Researcher: The target is TusC, a subunit of a sulfurtransferase complex from Gammaproteobacteria.

Target sequence: MTDNTSATDGSKRILLVCRHAPYGTSLARESIETALAAGALGVDITLLFINDGVWQLYNHQQVSVIAAKNHGAMLSALPLYGVERLLVDEKSLSERGIKASNLTDIAEVIDKDQVKHLLANCKVILSF

Starting design, a minibinder: NNDEPPKGYIFILKLPDGSISEAEVPDPDGKSFLDYLKDLYEDDLEVLSIQEGKTRIIDLIVKN

The predicted pose of the binder on its target:
């Protein structure tokens, strides 16, 4: 795994771990709203989707549920706020039968060693 | 019965490399995140502290 850390101090990075599907509760929406707010304030925040949170990145072109379409629009706004990397846990995808090709184009699939690296390099973790 | 379940958790974690991380889980399903971490580290994760109901990280993001 190559070092992708910039010259800036990575110890101040917040890792937001998103664990809930975009349906059923407001937690998925709340997590993305938190990311948008942090990005707008210039806070260095990285998103990791695990467990049922991986459904947030499912390509909704084929989904008729209006709430899922609205959630996708919020996700598309993240790069505009400086939150450009949306990381997805490979194990959580495999457990749910989801292929990387089923995900939005901005999703980046990472393996367990990369997840461990994130956790070790982010002293502040927030998880919804 | 008016008792409410805890709304969230703060975990202080010691990772296998010795580093200390603070994880704030402002929802009642915090155990599921801890279970995910324990599976990821194959039970080689040390939970140093569990505090319920506290949400400091969100305040920092909002106030900053």
């Amino acid at each position: 795994m190559t070092d992708n850390t910039s010259a800036t101090d990575g110890s101040k990075r917040i890792l937001l771990v998103c664990r809930h599907a975009p349906y059923g509760t407001s937690l998925a929406r709340e997590s993305i709203e938190t990311a948008l707010a942090a990005g707008a304030l210039g806070v260095d925040i990285t998103l990791l989707f695990i467990n049922d949170g991986v459904w947030q990145l499912y390509n909704h072109q084929q989904v008729s549920v209006i709430a899922a379409k609205n959630h996708g629009a919020m996700l598309s706004a993240l790069p505009l706020y400086g939150v450009e990397r949306l990381l997805v846990d490979e194990k959580s995808l495999s457990e749910r039968g989801i292929k990387a090709s089923n995900l939005t184009d901005i999703a980046e699939v990472i393996d367990k060693d990369q997840v461990k690296h994130l956790l070790a390099n982010c002293k502040v973790i927030l998880s919804f | 019965n008016n008792d409410e379940p805890p709304k969230g958790y703060i975990f202080i974690l010691k990772l296998p490399d010795g580093s200390i991380s603070e994880a704030e889980v402002p929802d009642p399903d915090g155990k599921s995140f801890l279970d995910y971490l324990k599976d990821l580290y194959e039970d080689d994760l040390e939970v140093l502290s569990i505090q319920e109901g506290k949400t400091r990280i969100i305040d920092l993001i909002v106030k900053n």

How does the design sit?

Modeller: Every structure and outcome here is computed, not measured. The binder's second strand pairs backbone to backbone with the target strand carrying Ile125 and Ser127, and the following loop meets the target's Arg19. The binder's first helix lies across target residues Ile50 and Leu119, while its second reaches Phe128 and the helix bearing Thr34. Each design builds on the best so far, the parent.

Researcher: Would the binder bind better or worse after Leu40Glu?

Modeller: Worse, the prediction says. In the binder's first helix, Leu40 packs against the target's Lys112, Val115 and Lys116. Glutamate leaves that patch for a salt bridge with target Lys91, and binder Ser21 gains a backbone partner in target Cys122. These polar gains apparently don't repay the lost hydrophobic packing.

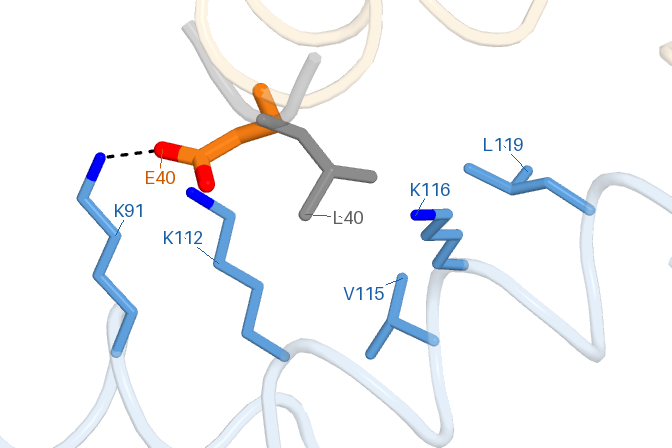
Leu40Glu, old side chain gray and new orange, with target residues including Lys91 and Val115 in blue. In every panel, a dashed line is a polar contact in that particular model; some don't hold up in repeat predictions, and the text doesn't count them.

Researcher: What's the verdict on Tyr36Leu?

Modeller: Unfavourable, with weaker predicted binding. Tyr36, in the same helix, rests on the target's Ile50 and Asp89 and hydrogen-bonds to the aspartate. Leucine, shorter and without a hydroxyl, keeps only Ile50, and binder Asp29 loses its backbone hydrogen bond to target Arg19. The site seems to suit a ring with a polar tip.

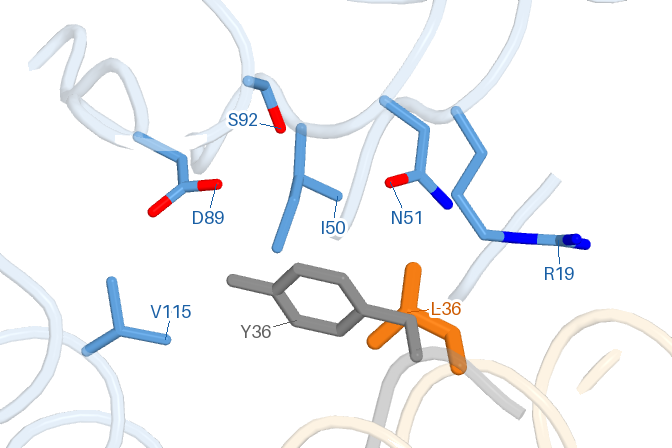
Tyr36Leu beside the target's Ile50 and Asp89.

Researcher: Does Ser19Thr weaken binding?

Modeller: No, predicted binding looks unaffected. Ser19, on the binder's second strand, only grazes the target's Ala120. Threonine's extra methyl settles against it, while binder Ile58 loses target Leu126. The position looks peripheral, and the parent stays.

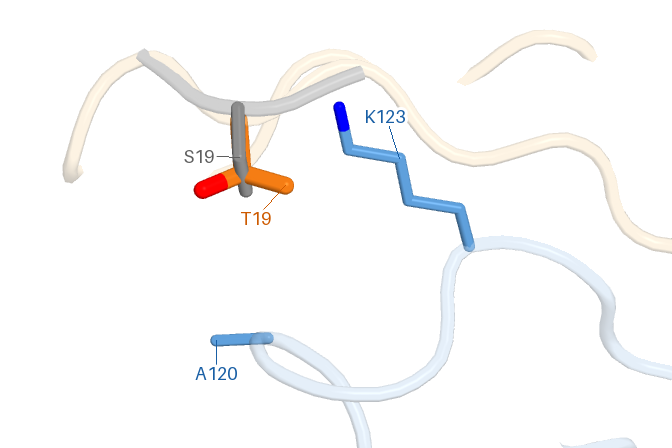
Ser19Thr near the target's Ala120 and Lys123.

Researcher: Assume Leu37Asp is introduced. Is binding predicted to drop?

Modeller: Yes, it's predicted to drop sharply. Leu37, in the first helix, packs against the target's Leu119. With aspartate the complex can't be placed reliably, so the new contacts are unknown. Burying a charge against a hydrophobic surface is a plausible cause.

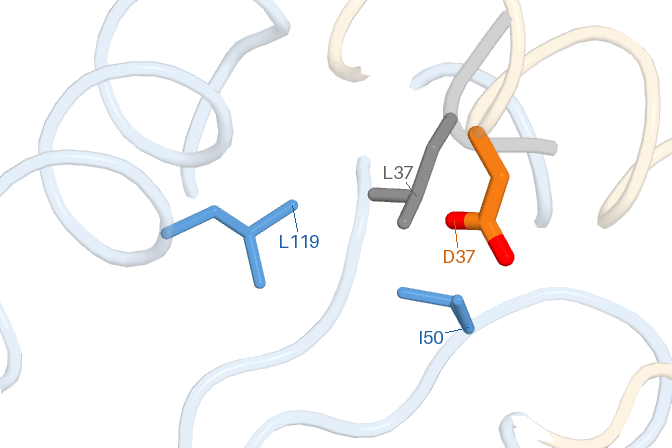
Leu37Asp with the target's Ile50 and Leu119.

Researcher: Better or worse with Glu22Ile and Pro26Phe together?

Modeller: Worse, as modelled. Binder strand position 22 keeps its backbone bonds to the target's Lys123 and Ile125. In the loop, phenylalanine retains proline's packing on target Leu126 and Phe128 and adds backbone pairing with Ser127. Elsewhere, binder Asp27 loses target Leu27, and binder Ile57 loses target Val124. The contacts give no clear explanation, and neither replacement can be blamed alone.

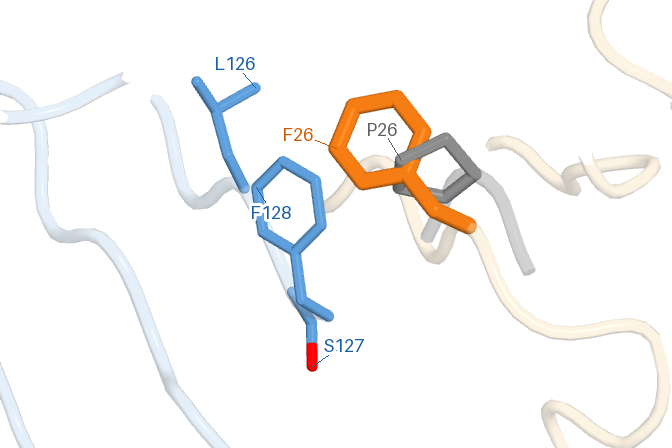
Pro26Phe beside the target's Leu126, Ser127 and Phe128.

Researcher: What's the verdict on Ser21Ile?

Modeller: Favourable: predicted binding improves. On the second strand, Ser21 hydrogen-bonds to the backbone of the target's Leu119. Isoleucine gives that up and packs against target Ile125. A branched hydrophobic side chain suits a strand, and covering Ile125 is probably worth more than the bond. This becomes the parent.

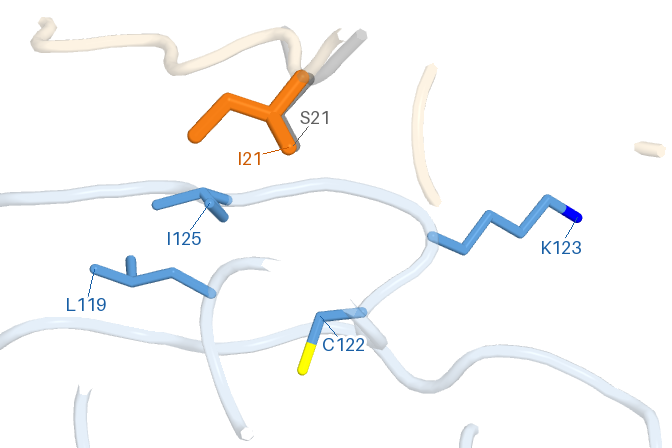
Ser21Ile with the target's Leu119 and Ile125.

Researcher: Does combining Glu22Tyr with Val25Ser weaken binding?

Modeller: No, it's predicted to strengthen it. In this parent, Glu22 pairs only with the backbone of target Ile125, whereas tyrosine pairs with Lys123 too. Further along the binder strand, serine keeps valine's contact with target Ser127 and adds a hydrogen bond to its backbone. The strand seems better fastened at both ends, though the credit can't be divided. Both replacements carry forward.

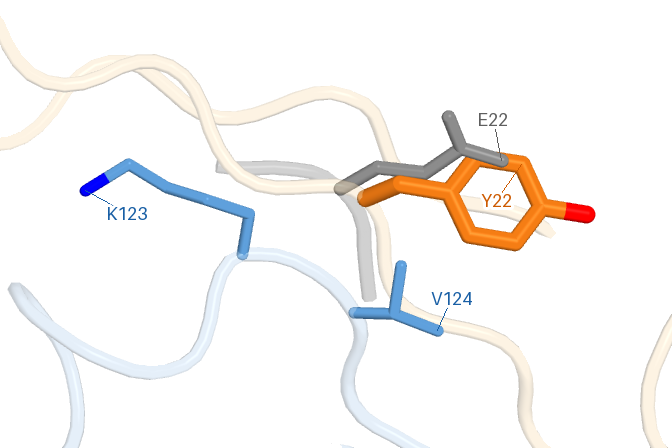
Glu22Tyr beside the target's Lys123 and Val124.

Researcher: Assume Glu24Ile comes next. Is binding predicted to drop?

Modeller: Yes, it's predicted to fall. In the middle of the paired strand, either residue bonds to the backbone of the target's Ile125 and Ser127 and touches Leu126. However, binder Ser25 loses its hold on target Ser127, and binder Ile58 comes off target Leu126. Isoleucine's branching may disturb its neighbours' fit.

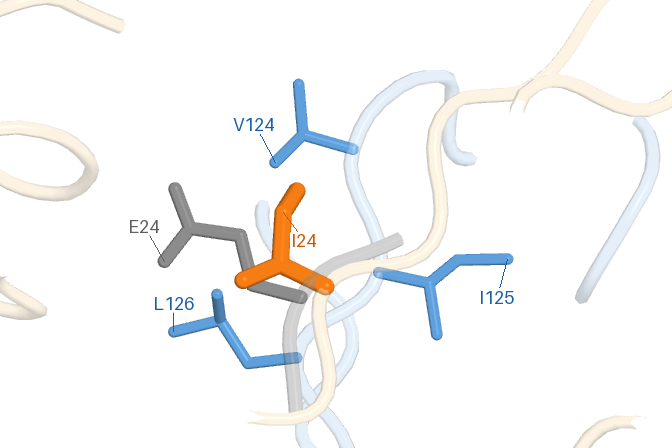
Glu24Ile against the target's Val124, Ile125 and Leu126.

Researcher: Would binding be better or worse after Phe33Leu?

Modeller: Neither, it's predicted to be similar. From the first helix, Phe33 spans the target's Val17, Arg19, Ile50, Ile125 and Ser127. Leucine reaches only Val17 and Ser127, and the contacts don't explain why that costs so little. A smaller hydrophobic residue may suffice, but the parent keeps phenylalanine.

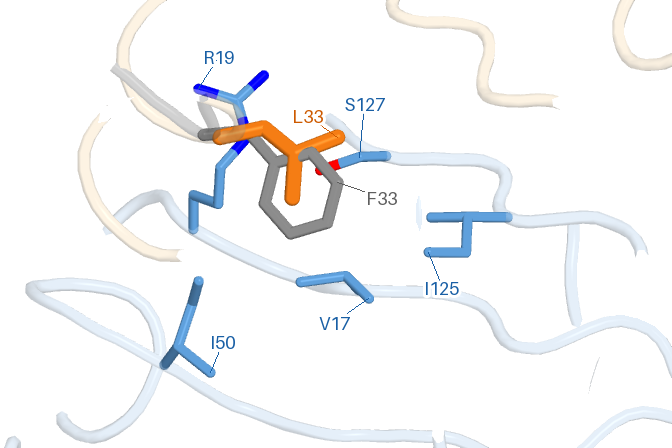
Phe33Leu among target residues including Val17, Ile50 and Ser127.

Researcher: What's the verdict on Leu15Val with Leu37Ala?

Modeller: Unfavourable: binding is expected to weaken. Both leucines pack against the target's Leu119, and Leu15, on the first strand, also meets Ala120. Valine just brushes Ala120, and alanine makes no lasting contact. Binder Ile21 and Phe33 turn to target Leu119, giving up Ile125 and Ile50 respectively. The smaller side chains probably leave a gap, though their effects can't be separated.

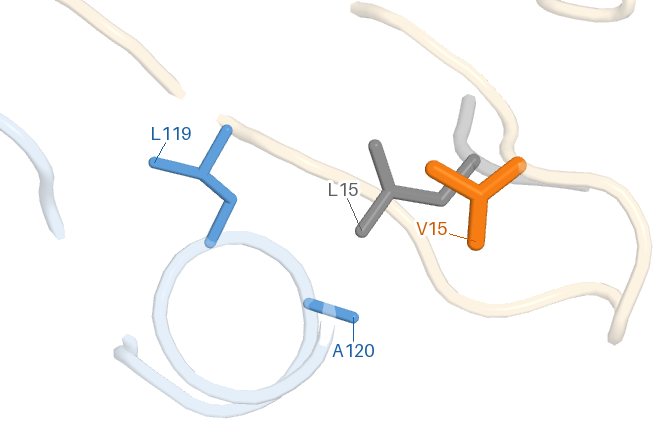
Leu15Val near the target's Leu119 and Ala120.

Researcher: Does Ile61Pro weaken binding?

Modeller: Yes, in the prediction it does. Ile61, in the binder's second helix, lies against the target's Ala37 and Ala38. Proline has no stable contact with the target. It lacks the backbone hydrogen a helix needs, so it may distort the helix as well as removing hydrophobic packing.

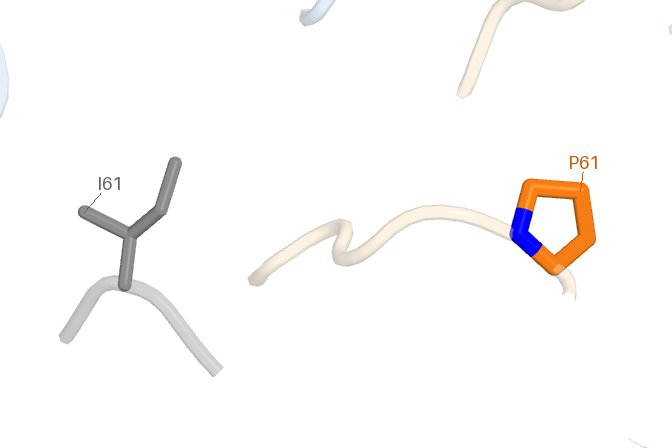
Ile61Pro, with the old binder laid onto the new pose and no target residue close enough to draw.

Researcher: Assume Tyr41Leu is made. Is binding predicted to drop?

Modeller: No, it's predicted to rise. Late in the first helix, Tyr41 touches the target's Lys116 and Leu119. Leucine keeps only Lys116, and binder Leu15, Ala23 and Ser25 shed some packing, but binder Glu42 gains a salt bridge with target Lys112. The smaller side chain may let the helix end settle so that this pair forms. This is the new parent.

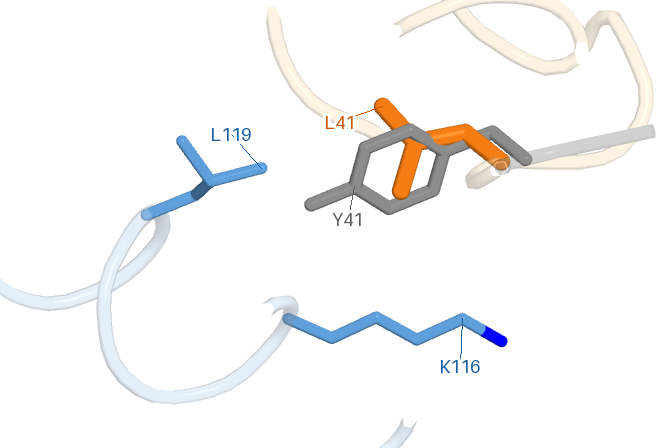
Tyr41Leu beside the target's Lys116 and Leu119.

Researcher: Better or worse after Pro26Lys?

Modeller: Worse, by the prediction. Lysine keeps this loop position's contact with the target's Phe128, and adds a salt bridge with Glu30 and backbone pairing with Ser127. Meanwhile binder Ser25 switches its hydrogen bond from target Ser127 to Arg19, and binder Asp29 lets go of that arginine. Proline's rigidity may organise the loop, which would also fit the design containing Pro26Phe.

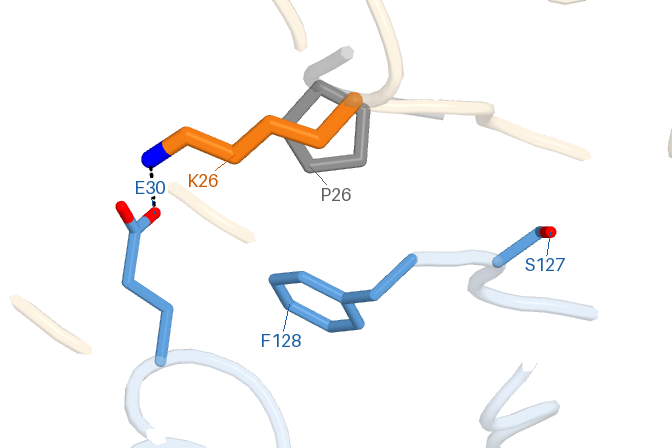
Pro26Lys with the target's Glu30, Ser127 and Phe128.

Researcher: What's the verdict on Asp27Thr?

Modeller: Strongly unfavourable, with much weaker predicted binding. The binder's loop residue Asp27 forms a salt bridge with the target's Arg19 and touches the target's Leu27. Threonine keeps Leu27 and adds Phe128, but offers the arginine only a neutral hydrogen bond. Other binder residues gain contacts too, so the missing charge is the likeliest cause.

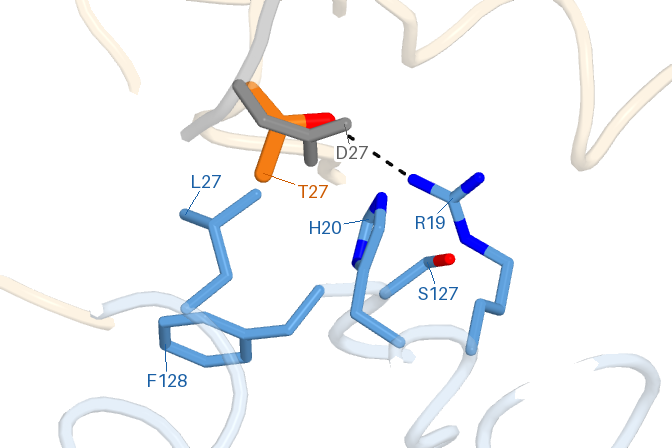
Asp27Thr near the target's Arg19, Leu27 and Phe128.

Researcher: Does Leu15Phe weaken binding?

Modeller: No, it looks unchanged in the prediction. Here the binder's Leu15 touches only target Leu119. Phenylalanine reaches Ala120 as well, and binder Ile21 and Ala23 pick up target Cys122 and Ile125. There seems to be room for a ring but no advantage in it, so leucine stays.

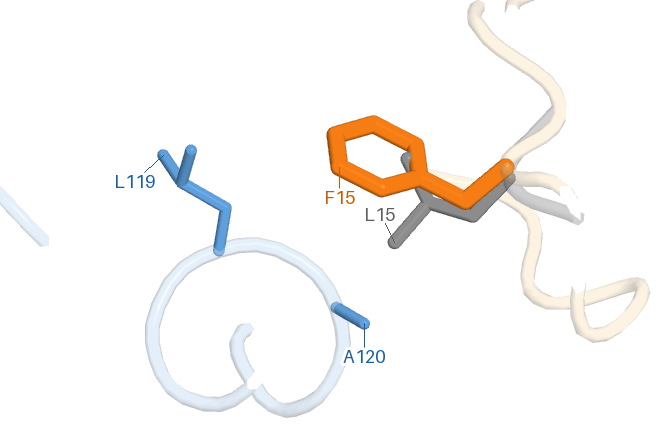
Leu15Phe against the target's Leu119 and Ala120.

Researcher: Assume Leu15Tyr instead. Is binding predicted to drop?

Modeller: No, it's predicted to stay level. Tyrosine likewise extends from the target's Leu119 to Ala120. Binder Asp27 gains a hydrogen bond to target His20, while binder Asp29 loses Arg19, so that particular pairing may be dispensable. The parent stands.

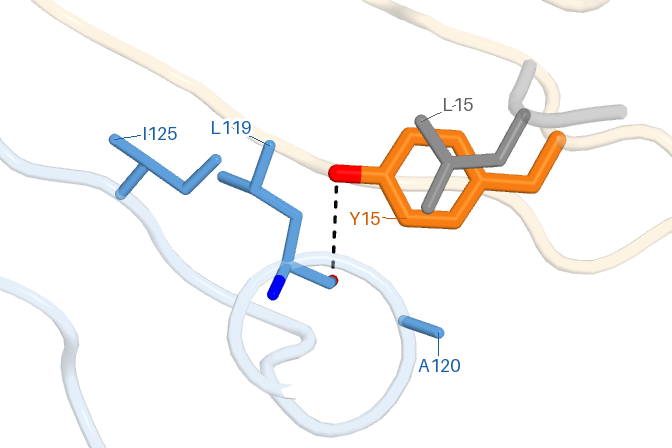
Leu15Tyr with the target's Leu119, Ala120 and Ile125.

Researcher: Which design is best overall?

Modeller: The one carrying Ser21Ile, Glu22Tyr, Val25Ser and Tyr41Leu. It is predicted to bind far better than the start, with a confidently modelled interface.

Final sequence: NNDEPPKGYIFILKLPDGSIIYAESPDPDGKSFLDYLKDLLEDDLEVLSIQEGKTRIIDLIVKN

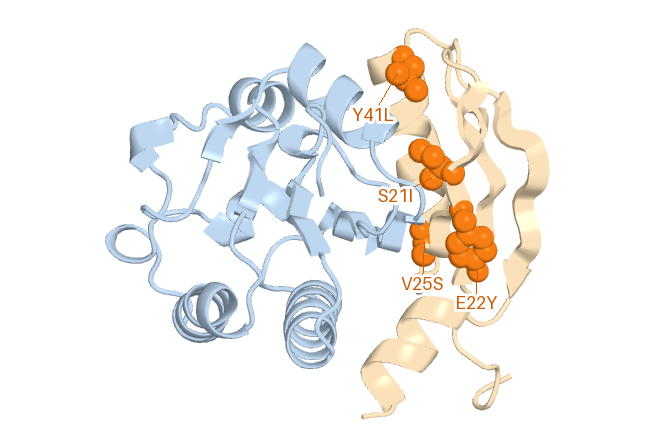
The whole final complex, target pale blue and binder pale orange, with side chains that differ from the start as orange spheres.

Researcher: So what does this target want from a binder?

Modeller: The predictions favour a strand paired with the target's Lys123 to Ser127, with binder Ile21 covering target Ile125, Tyr22 and Ser25 taken together, and Glu24 retained. In the binder's loop they favour proline at 26 and, especially, a negative charge at 27 facing target Arg19.

The binder's first helix does best with Tyr36 reaching target Asp89, and leucines at 37, 40 and 41 against the target helix running from Lys112 to Leu119. Its second helix suits a hydrophobic residue at 61. Binder position 33 accepts leucine or phenylalanine, and 15 accepts leucine or an aromatic ring.

The predictions argue against acidic residues at binder positions 37 and 40, shrinking 15 and 37 together, proline at 61, and neutralising 27. Extra contacts alone are a poor guide, since a new salt bridge or backbone bond can come with weaker predicted binding.